Researcher: This site poses a mixed chemical problem: charged arginines surround a stretch of strand bearing tyrosine and leucine, so a binder has both polar and greasy surface to match. The target is a NUDIX domain-containing protein from the Terrabacteria group, and the binder is a 63-residue minibinder.

Target: MPRVRKVYGYVTWRDRLLVFRQPDSPEAGVQVPGGTVEPGERLTAAVLRETREETGLDALVLRGYLGLREQDMRAWGAARVDRRHFYHLSLESRAPERWRHLEQHRSDGEPDPIAFELFWVRLPDAVPPLIAGMDALLRALP

Starting binder: MTIKEKEEVLKLAKKLYKKYGADDLRIVVEQLEELDEEDLELAKRAPEGYAIREILDVVKKYE

Backbone model:
Amino acid sequence: MPRVRKVYGYVTWRDRLLVFRQPDSPEAGVQVPGGTVEPGERLTAAVLRETREETGLDALVLRGYLGLREQDMRAWGAARVDRRHFYHLSLESRAPERWRHLEQHRSDGEPDPIAFELFWVRLPDAVPPLIAGMDALLRALP
Amino acid sequence: MTIKEKEEVLKLAKKLYKKYGADDLRIVVEQLEELDEEDLELAKRAPEGYAIREILDVVKKYE
Repeated sequence: MPRVRKVYGYVTWRDRLLVFRQPDSPEAGVQVPGGTVEPGERLTAAVLRETREETGLDALVLRGYLGLREQDMRAWGAARVDRRHFYHLSLESRAPERWRHLEQHRSDGEPDPIAFELFWVRLPDAVPPLIAGMDALLRALP
Repeated sequence: MTIKEKEEVLKLAKKLYKKYGADDLRIVVEQLEELDEEDLELAKRAPEGYAIREILDVVKKYE
């Protein structure tokens, strides 16, 4: 089964974590920013790029590397293993409590943007279940 | 590699294998192969960074 390099960013402000959902596709669950590392791309560049693309935030600071986890994606219909590098990022400015952001460069080739709804949840106890093991390294946050 | 150096490396390998097992050590190996120097410095400071710190300390000792 192919192994795909992924990055995920736990974006924090004070005691809160940034998460998102897709209001038009509730089966996609609650997620954290992330995506596939491009060929030749440094992991830290990938996590900042994916986070900016998916949230619209630009005042992000890399705080640390949290770890690597593997996730078998067969339960989500993909014959692959995701190799997930998790990073801690902090927001150095204030964002709204909740906002929508349009993802315009869809990897599935569809022309219509995907709406993401982003919101903050208090760490550690108010984080809802995240889809596909995206919460695997929340306990590694400082 | 001297006998003393081999004994130190083997002692560390046994300790890490006992602590982590094969599956978690594979993750550590993949981190060491894939992370650049800046990421390795970050990983050493992570709560799960014990194995990386121990391995890199031995590497530095014998460089």

Modeller: Every structure and binding effect here is computed, not measured. Each round is compared with the parent sequence, the best design so far, which changes only when a variant beats it.

Researcher: How does binding shift, if at all, with D36H+E38Q+A43N?

Modeller: It is predicted to shift far downward. The binder's loop residue D36 and third-helix E38 form salt bridges with target R42, while its A43 rests against target Y65. The variant has no reliable placement, so its contacts are unknown. Lost charge and a polar group beside the ring could both contribute.

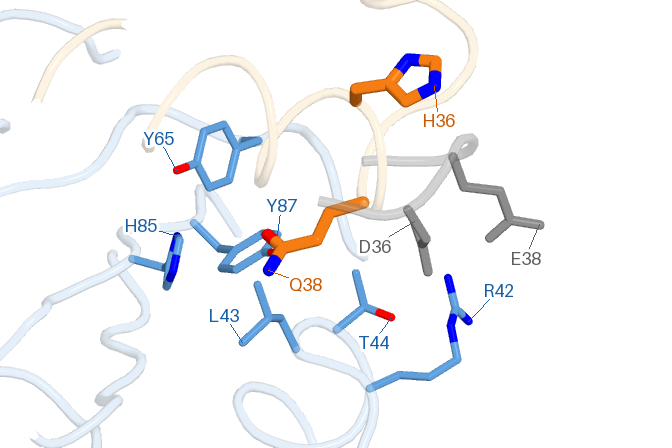
D36H and E38Q laid onto the parent's pose near target R42, T44 and Y65, with old side chains gray, new ones orange and target residues blue. Only one of the repeated predictions is pictured each time, with dashes for its possible hydrogen bonds; the text counts only contacts that most of the models share.

Researcher: Up, down or flat: what does L35V do to binding?

Modeller: Down, steeply, in the prediction. Binder L35, in the loop after the second helix, leans on target Y65. With valine, no convincing complex emerges. It is still hydrophobic, but probably too short to fill that space.

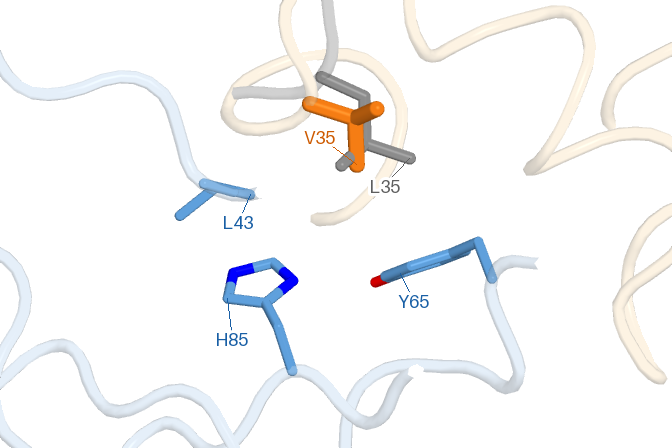
L35V beside target L43, Y65 and H85.

Researcher: Would D36E tighten or loosen the grip?

Modeller: It is expected to loosen it. The binder's aspartate pairs with target R42, whereas glutamate only grazes it. The charge is unchanged, so the extra carbon seems to misplace the carboxylate.

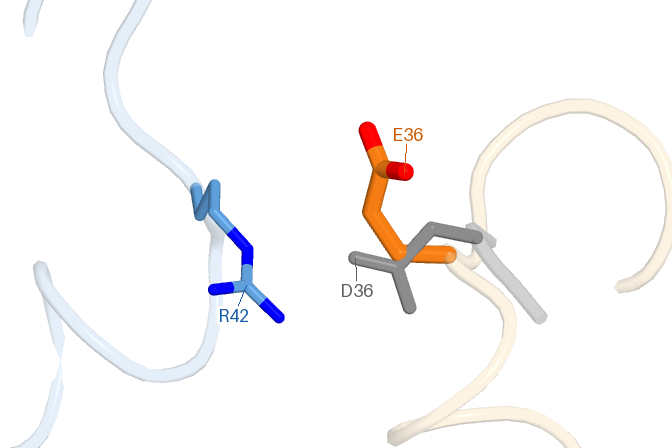
D36E beside target R42.

Researcher: Does E34N+L42H+E48R strengthen the hold?

Modeller: No, predicted binding gets much weaker, and the docking is uncertain. In the parent, binder E34 bridges target R5 and R83, binder L42 covers target G64 and Y65, and binder E48 pairs with target R69. The edits remove an acid, make a greasy contact polar and reverse a charge, so no single cause stands out.

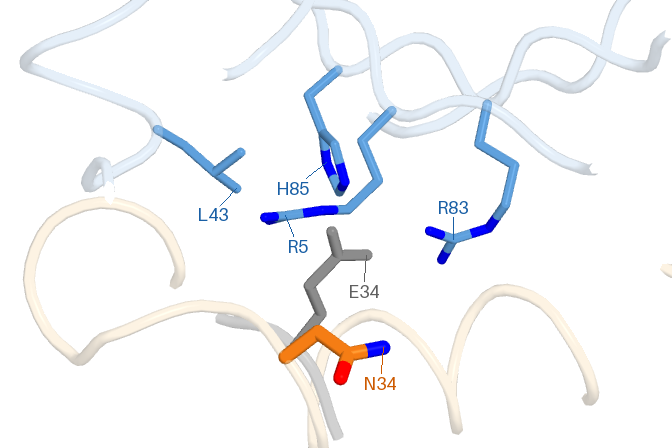
E34N laid onto the parent's pose among target R5, R83 and H85.

Researcher: Which way does binding move with L35D+E38N+E48R?

Modeller: Far downward, as modelled, with no dependable pose. The binder trades its leucine against target Y65 for a charge, and gives up acids that pair with target R42 and R69. Burying aspartate is generally costly, but these effects cannot be separated.

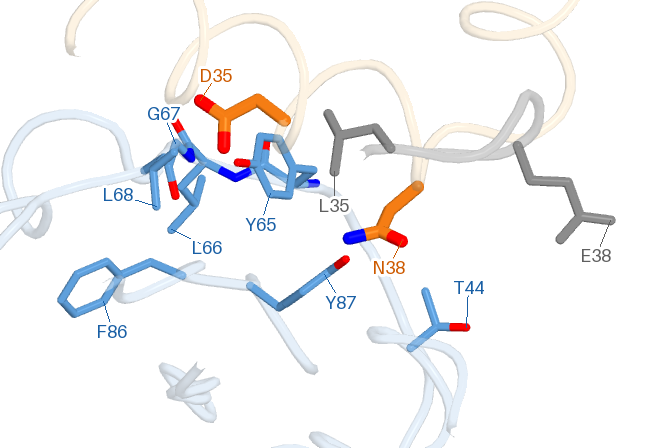
L35D and E38N laid onto the parent's pose near target T44, Y65 and Y87.

Researcher: Is E34H up, down or flat?

Modeller: Down, by a large predicted margin. From the end of the binder's second helix, E34 links target R5 and R83 and also lies against and hydrogen-bonds to target H85. The histidine variant finds no clear position. A mostly neutral ring presumably cannot replace a carboxylate between arginines.

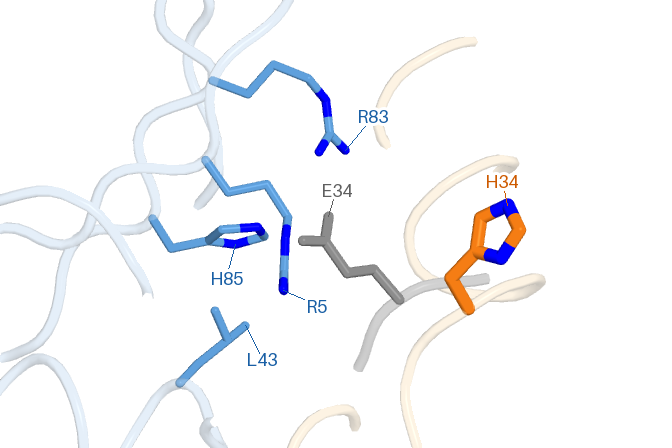
E34H laid onto the parent's pose among target R5, R83 and H85.

Researcher: Does the grip tighten or loosen with E30D?

Modeller: It loosens greatly in the prediction. Binder E30, a helical turn earlier, forms salt bridges with target R3 and R83, despite the like charge of target E70 nearby. Aspartate leaves the complex poorly defined. It may fall short of the arginines, and it also suits a helix less well.

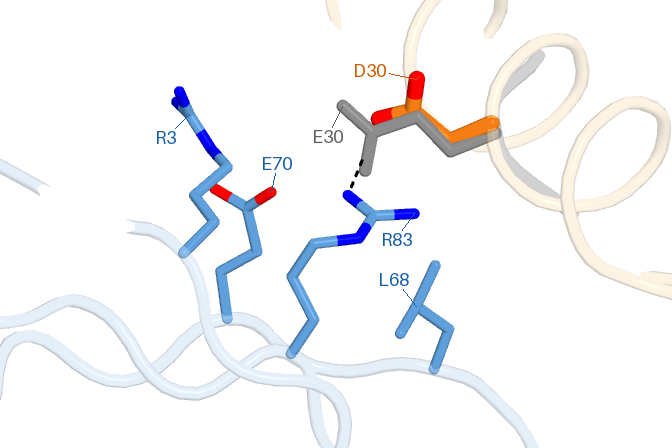
E30D near target R3, E70 and R83.

Researcher: Does Q31Y make the binder hold on more strongly?

Modeller: No, computed binding is far weaker. Binder Q31, also on the second helix, hydrogen-bonds to target Y65 and lies along target L68. Tyrosine gives no trustworthy arrangement, perhaps because a rigid ring cannot fit where the slender amide does.

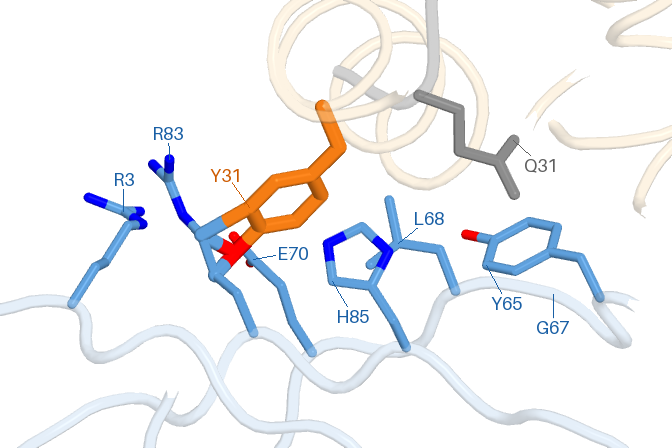
Q31Y near target Y65, G67 and L68.

Researcher: What shift, if any, comes with P47F?

Modeller: A large downward one is predicted. Binder P47, in the loop after the third helix, touches target A140. With phenylalanine the binder cannot be placed with confidence. Added bulk or the loss of proline's backbone restraint could be responsible.

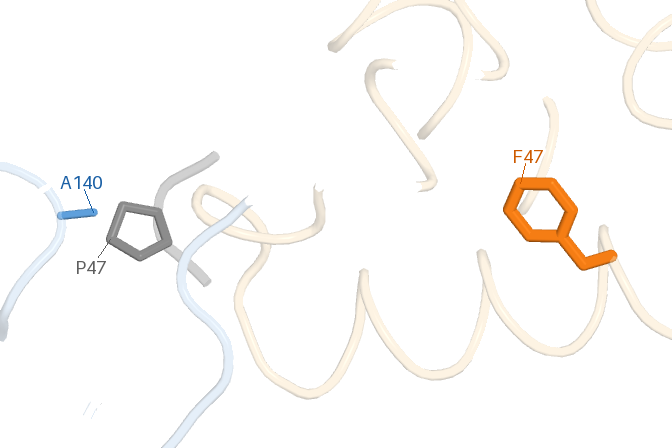
P47F laid onto the parent's pose beside target A140.

Researcher: Up, down or flat for L42I?

Modeller: Down, and sharply, as computed. Binder L42 extends from the third helix onto target G64 and Y65, and its isomer yields no settled pose. Glycine leaves the target's backbone exposed, so shape probably matters: isoleucine branches closer to its own backbone and may not sit as snugly.

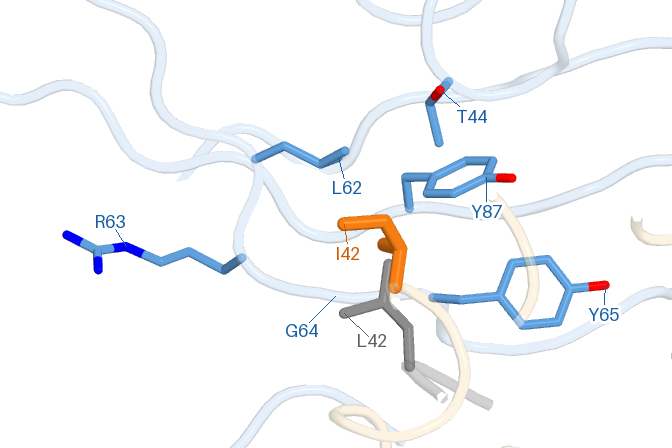
L42I facing target L62, G64, Y65 and Y87.

Researcher: Would E38Y+D39V+P47V tighten the grip or loosen it?

Modeller: Loosen it considerably, by prediction. The binder loses the E38 carboxylate that meets target R42, the D39 group that hydrogen-bonds to target Y87, and the proline against target A140. No credible complex remains to show which loss matters most.

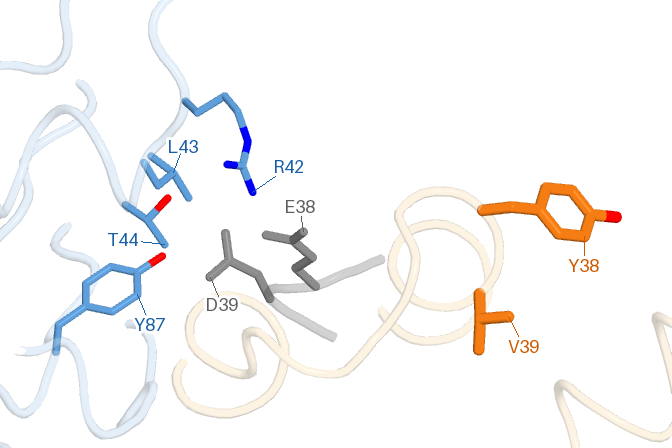
E38Y and D39V laid onto the parent's pose near target R42, T44 and Y87.

Researcher: Does D39W strengthen binding?

Modeller: No, it is expected to become much weaker. Binder D39, on the third helix, both touches target Y87 and hydrogen-bonds to it. Tryptophan leaves the placement unresolved. It lacks aspartate's acceptor oxygens and probably needs more room than is available.

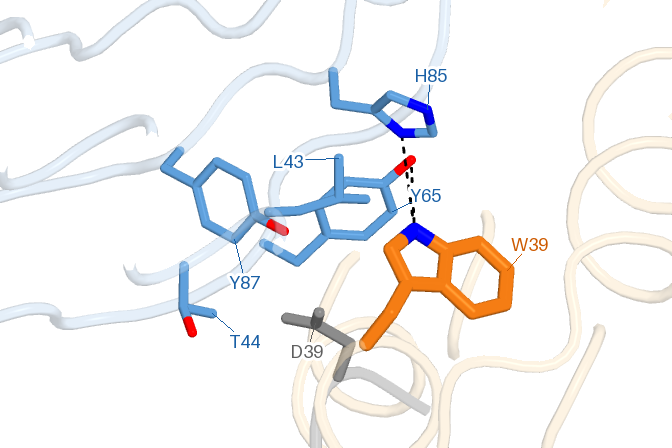
D39W near target L43, Y65 and Y87.

Researcher: How does binding respond to Q31N?

Modeller: The prediction shifts far downward, without a firm pose. Asparagine keeps the binder's amide but shortens its reach toward target Y65 and L68. Together with the tyrosine result, this suggests the position needs glutamine's particular length and shape.

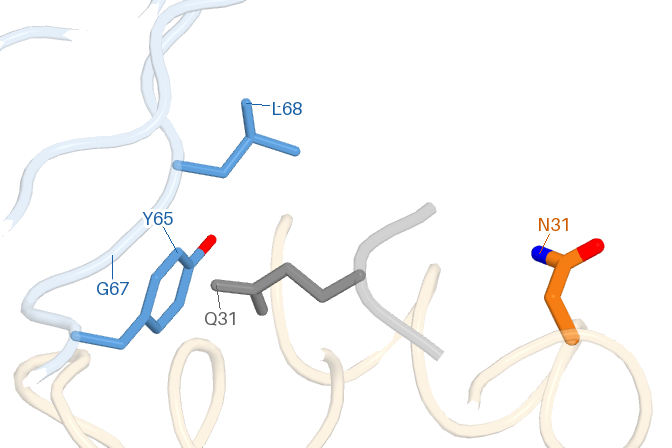
Q31N laid onto the parent's pose near target Y65, G67 and L68.

Researcher: And R26Y+D36E+D39V: up, down or flat?

Modeller: Well down in the prediction, with the binding position in doubt. Binder R26, on the second helix, pairs with target E70 but also sits near target R3. Tyrosine would remove both the attraction and the repulsion. D36E is already unfavorable alone, and valine cannot keep the hydrogen bond to target Y87, so R26Y cannot be judged separately.

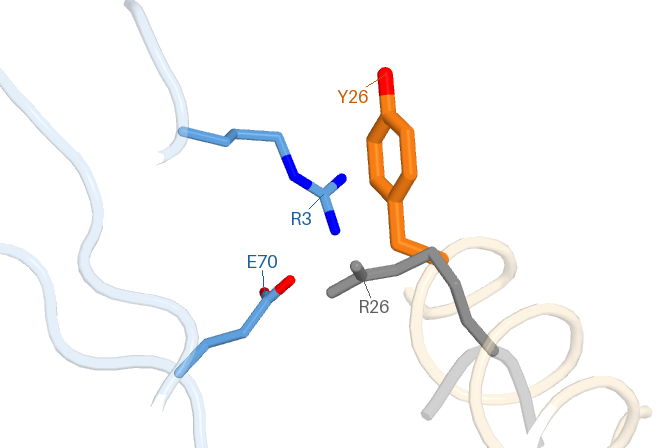
R26Y laid onto the parent's pose near target R3 and E70.

Researcher: Is the grip tighter or looser with E48G?

Modeller: Much looser, as modelled. Binder E48 reaches from its loop to target R69, and with glycine there is no reliable docking. The missing salt bridge is one candidate cause, and a floppier loop is another.

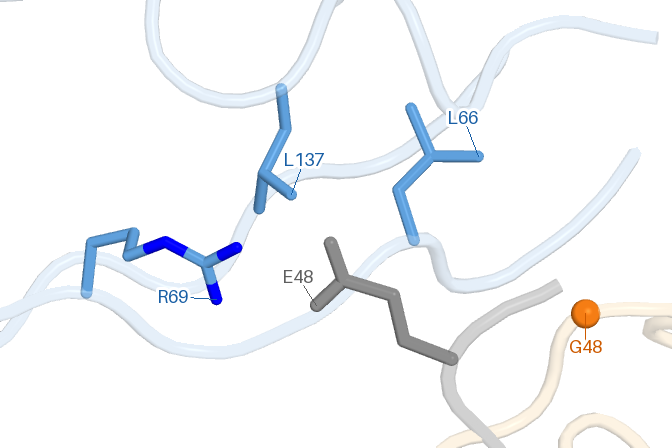
E48G laid onto the parent's pose near target L66, R69 and L137.

Researcher: Does I27Q+L42F+A46L give a stronger hold?

Modeller: No, a far weaker one is predicted, and the pose is uncertain. Binder I27 lies against target L68 and E70, binder L42 covers target G64 and Y65, and binder A46 just brushes target Y65 and L66. The first becomes polar and the others grow, possibly crowding the strand. The starting binder remains the parent sequence.

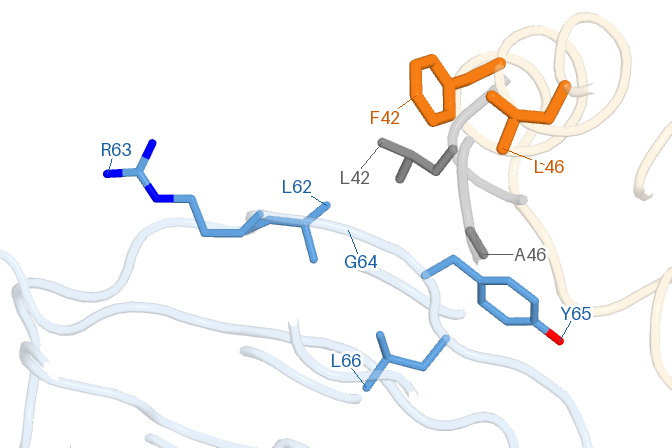
L42F and A46L laid onto the parent's pose near target G64, Y65 and L66.

Researcher: Does binding shift with L35F?

Modeller: It is predicted to shift far upward, and this variant becomes the parent sequence. Like leucine, the binder's phenylalanine rests on target Y65, plausibly offering it a broader surface. Elsewhere, binder E38 now touches and hydrogen-bonds to target T44, and binder L42 reaches target L62. The bridge from binder E48 to target R69 disappears, so that bridge alone may not explain the E48G result.

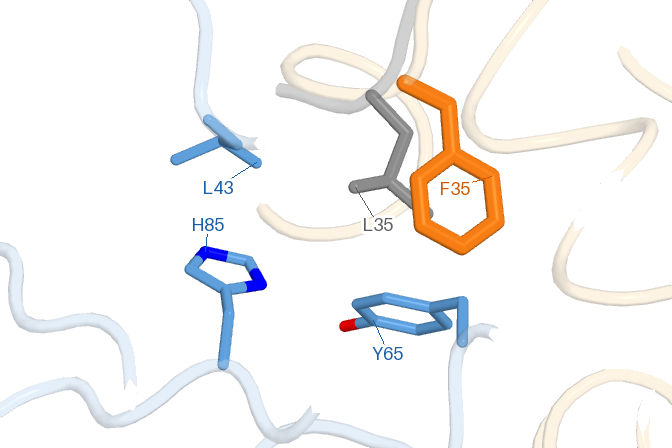
L35F beside target L43, Y65 and H85.

Researcher: Up, down or flat with G21K+V29I+F35L?

Modeller: Up, in the prediction, making this the new parent sequence. Leucine returns to binder position 35 and keeps the contact with target Y65. Neither binder position 21, in a loop, nor 29, in the second helix, steadily touches the target before or after. Binder E30 gains a bridge to target R3, binder I27 leaves target L68, and binder D23 approaches the like charge of target E70. Those mixed changes do not explain the gain. G21K and V29I might steady the binder's own fold, but neither is tested alone.

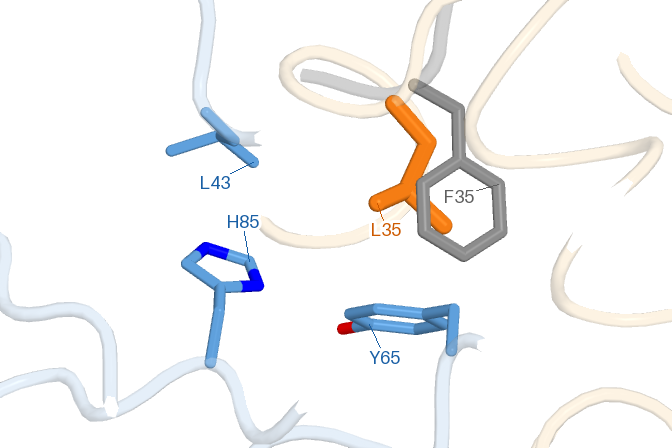
F35L beside target L43, Y65 and H85.

Researcher: Would L35A tighten or loosen this parent's grip?

Modeller: Loosen it greatly, as computed, so the edit is dropped. Alanine makes no lasting contact where the binder's leucine meets target Y65. Binder I27, E30 and Q31 settle against target L68, R83 and Y65 respectively, and binder D23 moves away from target E70, but this does not compensate. As with valine, the side chain seems too small.

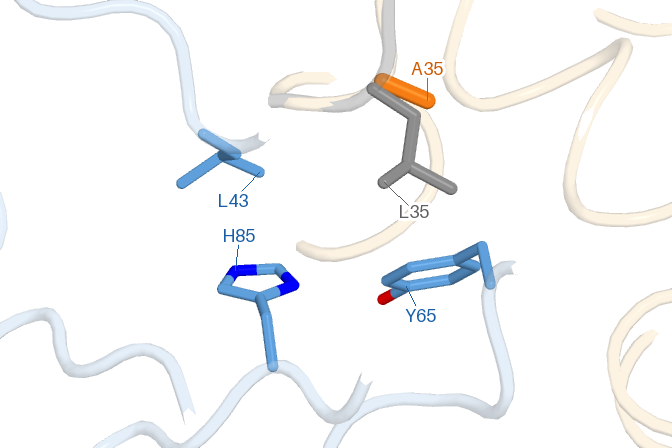
L35A beside target L43, Y65 and H85.

Researcher: Which design comes out best overall?

Modeller: The G21K+V29I+F35L variant, which is predicted to bind far better than the start and has a confidently modelled interface.

Final binder: MTIKEKEEVLKLAKKLYKKYKADDLRIVIEQLEELDEEDLELAKRAPEGYAIREILDVVKKYE

Because leucine is restored, only G21K+V29I separates it from the start, so that pair accounts for the net gain. In this complex, binder L42 spans target L62 through Y65, touches target Y87 and shares a backbone hydrogen bond with target Y65. The binder's fourth helix also takes part: Y50 lies against target L137, R139 and A140, A51 meets target Y65 and L66, and E54 pairs with target R69. Binder P47 now touches target P142.

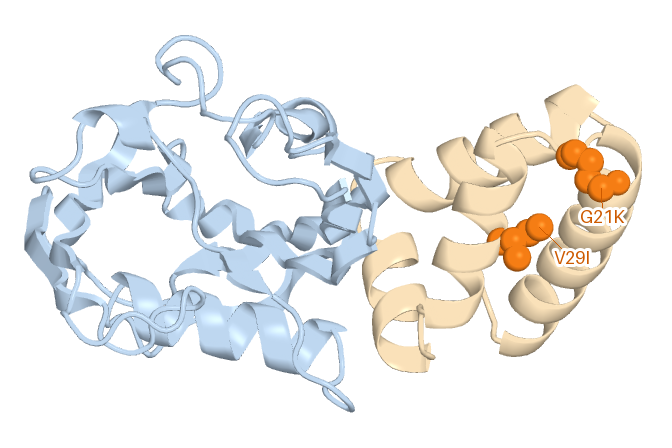
The final complex, with the target pale blue, the binder pale orange and side chains that differ from the start as orange spheres.

Researcher: So what does this target want from a binder?

Modeller: The predictions favor a close fit around target Y65. On the binder, that means a large hydrophobic side chain at 35, either leucine or phenylalanine, with leucine at 42 and glutamine at 31. Around that center, they favor acids of the appropriate length: binder E30 and E34 for target R3, R5 and R83, binder D36 for target R42, and binder D39 for target Y87. Binder E38 adds contacts with target R42 and T44, though it is never edited alone.

They disfavor shrinking binder position 35, placing bulky rings at 31, 39 or 47, and putting glycine at 48. Even conservative swaps such as E30D, Q31N, D36E and L42I cost predicted binding. Keep the length and shape of these contacting side chains, and consider positions without steady target contact, where the binder's K21 and I29 together are favored.